The target was a bacterial MaoC-like domain-containing protein.

Target sequence: MKEREYLEDYSIGETLVSPARTITETDFVNFAMITGDWHPVHINAEYAKSSPFGERIAHGMLTLTLGSALCMWMGPNTYAPKSFIGFVAMDGIRINIPTKIGDTIRWEGSVANVELKSKGRGIITYNCAIKNQRDETCLVYVHKMLVGARPDESTAN

Starting antibody Fv, numbered sequentially along each chain: VH: EVQLVQSGAEVKKPGESLKISCKGSGYDFAKYWIGWVRQMPGKGLEWMGVILAWDDETRYSPSFQGQVTISADKSISTAYLQWSSLKASDTAMYYCAREIPLGRDGGDFTVMGVWGKGTTVTVSS VL: QSVLTQPPSASGTPGQRVTISCSGSSSNLLFQSVYWYQQLPGTAPKLFIYRNKNRPSGVPDRFSGSKSGTSASLAISGLRSEDEADYYCAARDNSLDAAVFGTGTKVTVL

Predicted complex (target, then binder):
Amino acid sequence: MKEREYLEDYSIGETLVSPARTITETDFVNFAMITGDWHPVHINAEYAKSSPFGERIAHGMLTLTLGSALCMWMGPNTYAPKSFIGFVAMDGIRINIPTKIGDTIRWEGSVANVELKSKGRGIITYNCAIKNQRDETCLVYVHKMLVGARPDESTAN
Amino acid sequence: EVQLVQSGAEVKKPGESLKISCKGSGYDFAKYWIGWVRQMPGKGLEWMGVILAWDDETRYSPSFQGQVTISADKSISTAYLQWSSLKASDTAMYYCAREIPLGRDGGDFTVMGVWGKGTTVTVSS
Amino acid sequence: QSVLTQPPSASGTPGQRVTISCSGSSSNLLFQSVYWYQQLPGTAPKLFIYRNKNRPSGVPDRFSGSKSGTSASLAISGLRSEDEADYYCAARDNSLDAAVFGTGTKVTVL
Repeated sequence: MKEREYLEDYSIGETLVSPARTITETDFVNFAMITGDWHPVHINAEYAKSSPFGERIAHGMLTLTLGSALCMWMGPNTYAPKSFIGFVAMDGIRINIPTKIGDTIRWEGSVANVELKSKGRGIITYNCAIKNQRDETCLVYVHKMLVGARPDESTAN
Repeated sequence: EVQLVQSGAEVKKPGESLKISCKGSGYDFAKYWIGWVRQMPGKGLEWMGVILAWDDETRYSPSFQGQVTISADKSISTAYLQWSSLKASDTAMYYCAREIPLGRDGGDFTVMGVWGKGTTVTVSS
Repeated sequence: QSVLTQPPSASGTPGQRVTISCSGSSSNLLFQSVYWYQQLPGTAPKLFIYRNKNRPSGVPDRFSGSKSGTSASLAISGLRSEDEADYYCAARDNSLDAAVFGTGTKVTVL
């Protein structure tokens, strides 16, 4: 993985793939505990057995939260550049296929846009997906981040 | 054996209402998405929408949102497609189709593995 | 466009390889799986490829699928007269929150 410093180090169409992690029953219980969402489809195995899913499914937000965090597993300055300023937006979140206990998920992304703004800053936009071990897309979203642009001579002084 | 049996051909006039049916057998009806696909004469396939009878969750293609109603009665394992006021442009073949489970995950309404034979709807004056 | 674009026709002689393309966008094929359906004249469609490359039971192994980026392909090797049909790709589209079918390709065996 190449480390990146500035906006200009990104190209539209570039792809990144994170390391994977397995989602566990402990993750399900911890997420229910933190959020207060104890709906039986997530925590009651007998209830979930009779559901269309056949077993417990993760909260959709569990998949987003633990899945999107995997982009930080690619090493320093790979997903976000050294000049990273901040999180701008997460748009268009769609949960397609539920995550189940024992599923192994990974993050995939593609640079959708690189836009220079004023004052030596710009926006990097990623199309993002969380995929499982069967190569099914569990969840998609768009992430926008504010980053520094490479200084030019006219603004350095 | 998993089967989808569709109601018979319909000949209607513009402005009339219509409700066509798709009865599922050989599986637990409420647990699978059932969808409707239109094929106009000589044209390609158009995804209209789907329903999960478990909780009546529906999804419509934007082209069909507000144009038709998709419903289900899980007590008789039957899905429905209905129009309140037919137009001549509704003349088409209508298929129902059921998703197939893909491993443990089931519930992907884009995967139409079991198809009905179709219901021909003709709307003319 | 939210529509998957296919060539309107393809042809070959028996034994030849025929390839059908399916062109999509970042809202569908970039991250979503492609599915392929065969429709014989006067019949309902039948699922031939799921999750890009997998064949359901009963589908001959001369049918193969692939996907790269926003494009997908169905290949028919060893073309036979019974392969004369319409072929449709399909995928979920995230911006529509719906499924979409491709425009369809009529395969003719010469």

All structures here were predicted, and every change in binding was a model's judgment of those structures, never a measurement.

The first design combined heavy D105E with light N94L. Heavy Asp105, in CDR-H3, had lain against target Ile97, hydrogen-bonded to Asn132 and formed a salt bridge with Arg134, close to the like charges of Asp103 and Glu136. Light Asn94, in CDR-L3, had rested on target Val140. The pair ranked far lower, and the starting antibody remained the working design. The model could not place the variant reliably, so no new contacts were available to explain the drop.

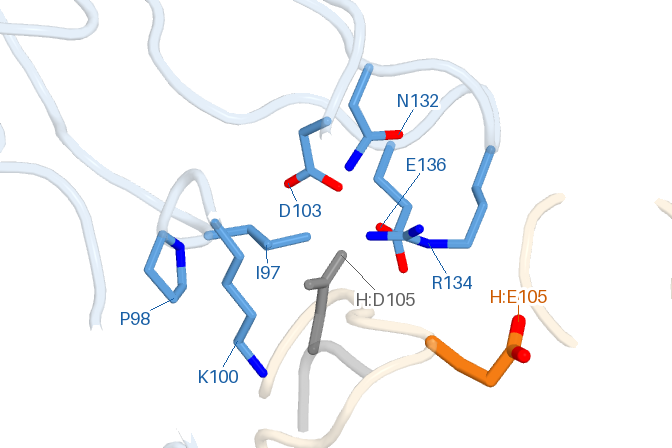
Heavy D105E, laid onto the earlier pose near target Asp103, Arg134 and Glu136, with the old side chain gray, the new one orange and the target's residues blue. In every panel, a dashed line is a polar contact in that particular model; the text counts only contacts that most of the models share.

Next came heavy D108L and light R51Q. Heavy Asp108 had only grazed target Ile97, while light Arg51, in CDR-L2, had packed against target Glu136 and paired with its charge. The modelled interaction got weaker, and neither edit was kept. Heavy Leu108 found little to touch. Light Gln51 hydrogen-bonded to the backbone of target Arg134, and light Arg92 gained a bond to target Asn96, but these neutral contacts probably did not make up for the lost salt bridge.

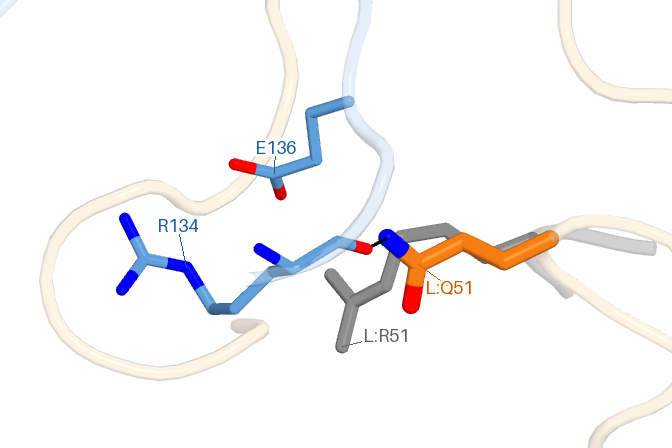
Light R51Q beside target Arg134 and Glu136.

Heavy D105T was then tried with heavy F109E. Asp105 had held the salt bridge to target Arg134, and Phe109, also in CDR-H3, had made no consistent contact. The design ranked about level, so the working design stood. Heavy Glu109 formed a salt bridge with target Arg94, whereas heavy Thr105 merely brushed target Ile97. Heavy Trp54 and Arg104 lost packing on target Ser50 and Lys100, respectively. Gains and losses may have cancelled.

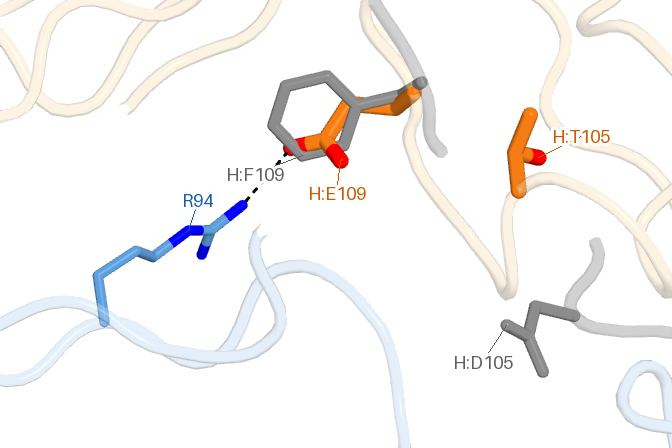
Heavy D105T and F109E with target Arg94, the old binder laid onto the new pose.

The following design paired heavy D105S with light Q32E. Heavy Asp105 had sat between target Arg134 and the acids Asp103 and Glu136, and light Gln32, in CDR-L1, had leaned on target Thr137. The calculation strongly favored this combination, and it became the working design. Heavy Ser105 hydrogen-bonded to both target Arg134 and Glu136, and light Glu32 kept the Thr137 contact. Light Asn94 gained hydrogen bonds to target Asn96 and, through backbone, Arg94. A small hydroxyl that can donate and accept hydrogen bonds plausibly suited this patch of mixed charge better than a carboxylate, although the two edits were not tested separately.

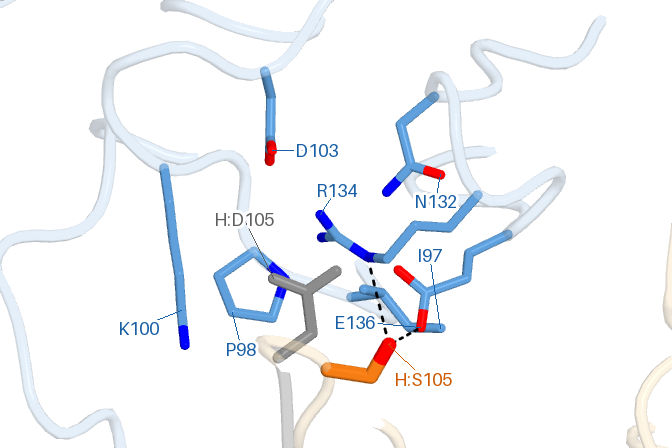
Heavy D105S among target Ile97, Asp103, Asn132, Arg134 and Glu136.

Heavy L102F and light S26T followed. Both old residues had been at the fringe of the interface, heavy Leu102 just reaching target Arg134 and light Ser26 just reaching target Asn127. The result was far inferior by the score and was dropped. The new side chains remained marginal, with heavy Phe102 now near target Glu136. Light Glu32 gained a hydrogen bond to target Asn96, but heavy Arg104 lost its salt bridge to target Asp103. The bulky ring may have shifted CDR-H3, though the contacts did not account for so large a fall.

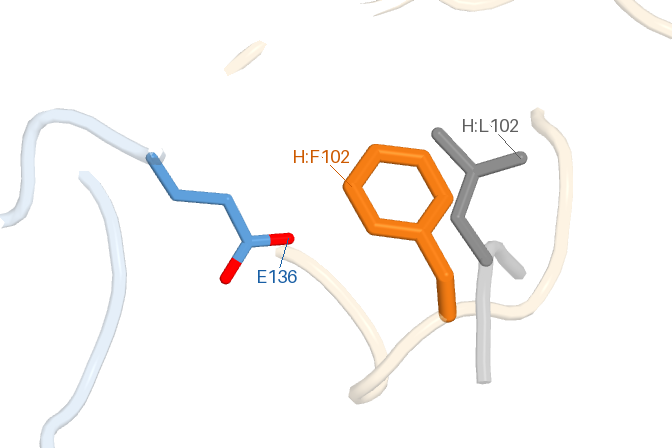
Heavy L102F near target Glu136.

Light N94S and D97G changed CDR-L3. In the working design, light Asn94 had bonded to target Arg94 and Asn96 and packed on Val140, while light Asp97 had formed a salt bridge with target Arg94. Together the edits were predicted to be harmful and were set aside. Light Ser94 retained only the backbone bond, light Gly97 scarcely met target Arg94, and heavy Ser105 lost its bond to target Arg134. The shortened side chains probably gave up useful reach and charge pairing.

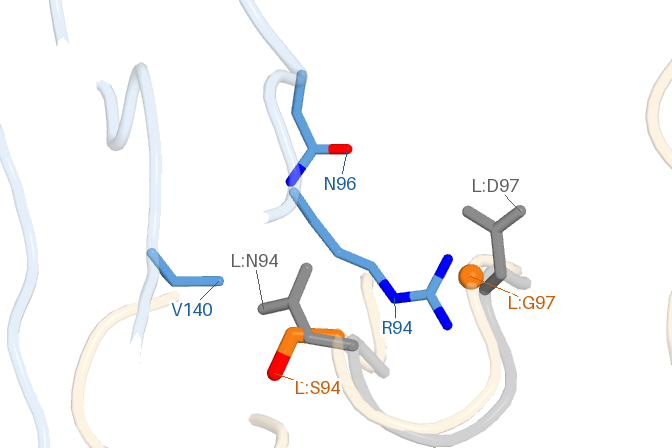
Light N94S and D97G facing target Arg94, Asn96 and Val140.

Another design joined heavy L102F to light D97E. Heavy Leu102 had been in glancing contact with target Arg134, and light Asp97 had been paired with target Arg94. It ranked much lower, leaving the working design unchanged. No dependable pose emerged, even though glutamate preserved the charge. Heavy L102F was common to this design and an earlier steep drop, which made it a suspect without isolating it.

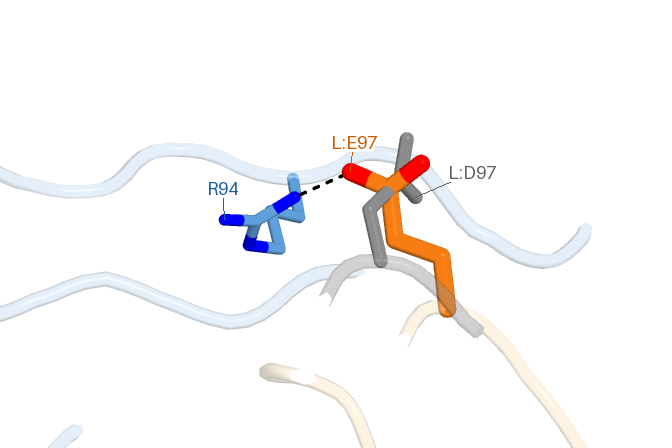
Light D97E next to target Arg94.

Heavy L102I and G107S both fell within CDR-H3, where Leu102 had skimmed target Arg134 and Gly107 had skimmed target Asn96. The modelled interaction became much weaker, and both edits were discarded. Neither new residue made more than slight contact. Heavy Ser105 lost its bond to target Arg134, and light Arg51 stopped packing on target Glu136. Branching near the backbone and removing a glycine both restrict a loop, so a change in loop shape was a possible cause.

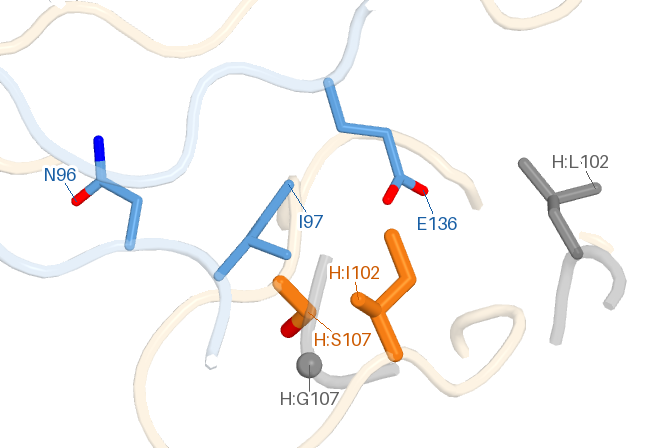
Heavy G107S and L102I near target Asn96, Ile97 and Glu136.

Heavy R104E was combined with light N94Y. Heavy Arg104 had formed salt bridges with target Glu55 and Asp103, packed on Lys100, and made backbone-involving hydrogen bonds with Lys100 and Ile101. Light Asn94 had contacted target Arg94, Asn96 and Val140. The calculation heavily disfavored the pair, which was not kept. The pose was too uncertain to read, but glutamate would have faced acids with a like charge, and tyrosine may have been too large for the asparagine's site.

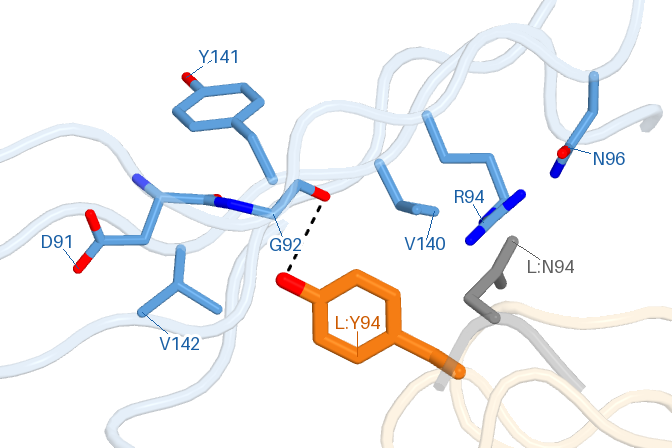
Light N94Y beside target Arg94, Asn96 and Val140.

Heavy D108I and light R51D came next. Heavy Asp108 had hardly touched target Ile97, and light Arg51 had been salt-bridged to target Glu136, near the like charge of Arg134. This design ranked far below the working design and was dropped. Heavy Ile108 stayed peripheral, and light Asp51 made no lasting contact. Heavy Arg104 lost its links to target Glu55 and Ile101, and heavy Ser105 its bond to target Arg134, despite added contacts from light Phe31 and Glu32. As with glutamine, losing the positive partner for target Glu136 was a likely cost, here perhaps compounded by repulsion.

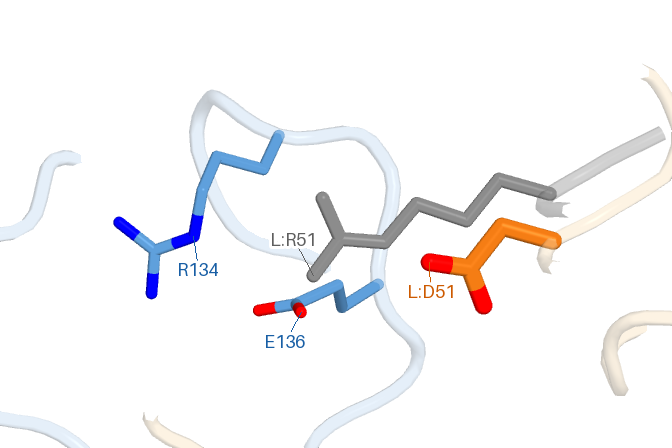
Light R51D with target Arg134 and Glu136.

Heavy K31S accompanied light D97N. Heavy Lys31, in CDR-H1, had lain across target Ser51 and Pro52, and light Asp97 had supplied a countercharge to target Arg94. The edits were predicted to be very harmful and were not adopted. The model settled on no trustworthy pose. Serine would offer less packing surface and asparagine could not form a salt bridge, so either might have contributed.

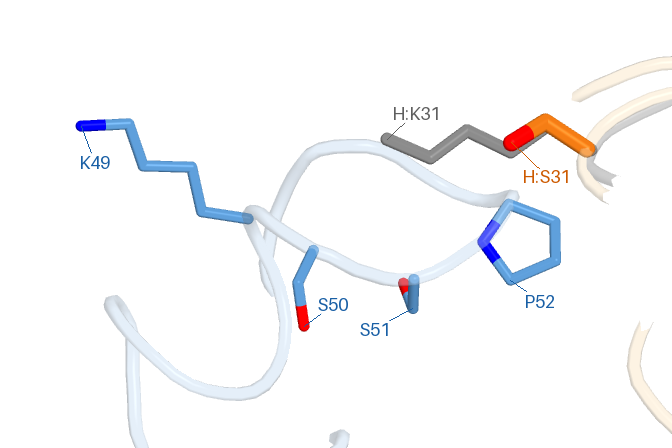
Heavy K31S, laid onto the earlier pose beside target Ser50, Ser51 and Pro52.

Heavy S105D restored the original aspartate, alongside light P56I in CDR-L2. Heavy Ser105 had bonded to target Arg134 and Glu136, whereas light Pro56 had had no regular target partner. The design was inferior by the score, so serine and proline stayed. Heavy Asp105 now packed on target Lys100 and formed a salt bridge with it, and light Ile56 made no steady contact. This fitted the idea that an acid was less comfortable than serine near target Glu136, though the second edit left room for doubt.

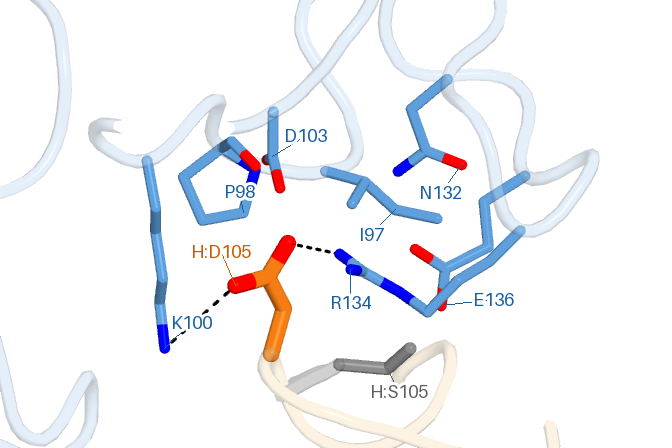
Heavy S105D among target Lys100, Asp103, Arg134 and Glu136.

Heavy V111M, in CDR-H3, was tried with light P56L. Neither old residue had touched the target consistently. The modelled interaction got stronger, and both edits entered the working design. The new side chains also made no steady target contact, but others rearranged. Heavy Arg104 and light Arg51 gained backbone-involving hydrogen bonds with target Arg134, and heavy Gly106 gained one with target Glu136. Meanwhile, heavy Ser105 lost its hydrogen bonds and heavy Arg104 its salt bridge to target Asp103. The benefit was presumably indirect, perhaps through loop positioning, and could not be assigned to either edit.

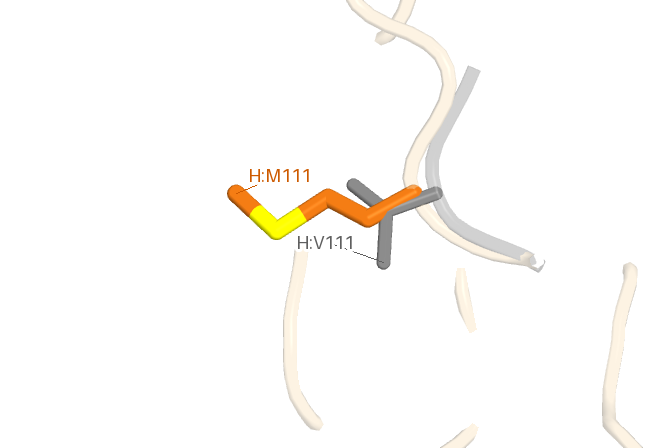
Heavy V111M, with no target residue close enough to be drawn.

Heavy R104I was then paired with light N94Y. Heavy Arg104 had linked target Glu55, Lys100, Ile101 and Arg134, and light Asn94 had engaged target Arg94, Asn96 and Val140. The variant ranked far lower and was discarded. Again there was no reliable pose. Isoleucine could reproduce neither arginine's charge nor its side-chain hydrogen bonds, but the tyrosine was also present, so the cause remained ambiguous.

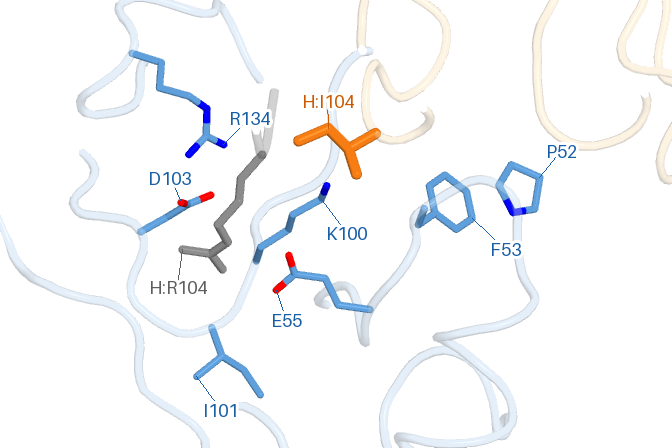
Heavy R104I, laid onto the earlier pose near target Glu55, Lys100, Ile101 and Arg134.

Heavy R104S was tested with heavy G106S. Arg104 had held the salt bridge to target Glu55 and its backbone-involving bonds, while Gly106 had bonded through its backbone to target Glu136. The pair was strongly disfavored by the calculation, and the working design stood. Both serines made only faint contact. Light Arg51 lost its bond to target Arg134, although light Asp97 regained a salt bridge with target Arg94. Serine was probably too short to replace arginine, and the glycine edit may also have disturbed the loop.

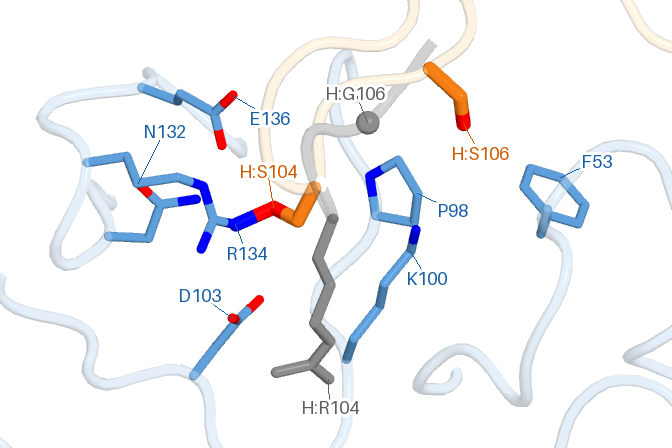
Heavy R104S and G106S near target Pro98, Lys100, Arg134 and Glu136.

The best design overall carried heavy D105S and V111M with light Q32E and P56L. It ranked far higher than the start, and its predicted interface was confident.

Final sequence: VH: EVQLVQSGAEVKKPGESLKISCKGSGYDFAKYWIGWVRQMPGKGLEWMGVILAWDDETRYSPSFQGQVTISADKSISTAYLQWSSLKASDTAMYYCAREIPLGRSGGDFTMMGVWGKGTTVTVSS VL: QSVLTQPPSASGTPGQRVTISCSGSSSNLLFESVYWYQQLPGTAPKLFIYRNKNRLSGVPDRFSGSKSGTSASLAISGLRSEDEADYYCAARDNSLDAAVFGTGTKVTVL

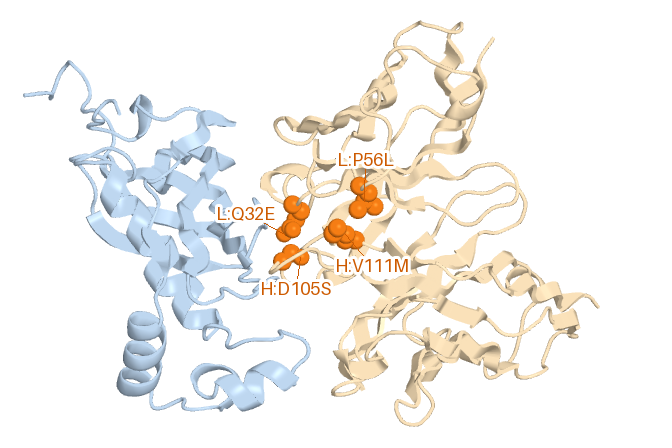
The whole final complex, with the target pale blue, the binder pale orange and side chains that differ from the start as orange spheres.

The predictions favored a long, positive side chain at heavy 104, reaching target Glu55 and the backbone of Ile101. They also favored arginine at light 51 beside target Glu136, a compact amide at light 94 for target Asn96 and Val140, and aspartate at light 97 near target Arg94, although that salt bridge came and went. At heavy 105, the best designs carried a small, neutral serine, with glycine next to it at 106.

Packing came from light Phe31 on the target strands around Glu108 and Asn127 to Lys131, supported by light Leu30, and from heavy Lys31, Leu52 and Trp54 around target Pro52. Of these, only heavy Lys31 was edited, so their importance was mainly inferred from the structures.

Because edits came in pairs, the warnings for single positions remained tentative. The calculation disfavored designs that removed or reversed the charge at heavy 104 or light 51, put an acid at heavy 105, or replaced light Asn94 or Asp97. It also disfavored changes to heavy Leu102 and the CDR-H3 glycines at 106 and 107, which suggested preserving that loop's shape even where its side chains hardly met the target.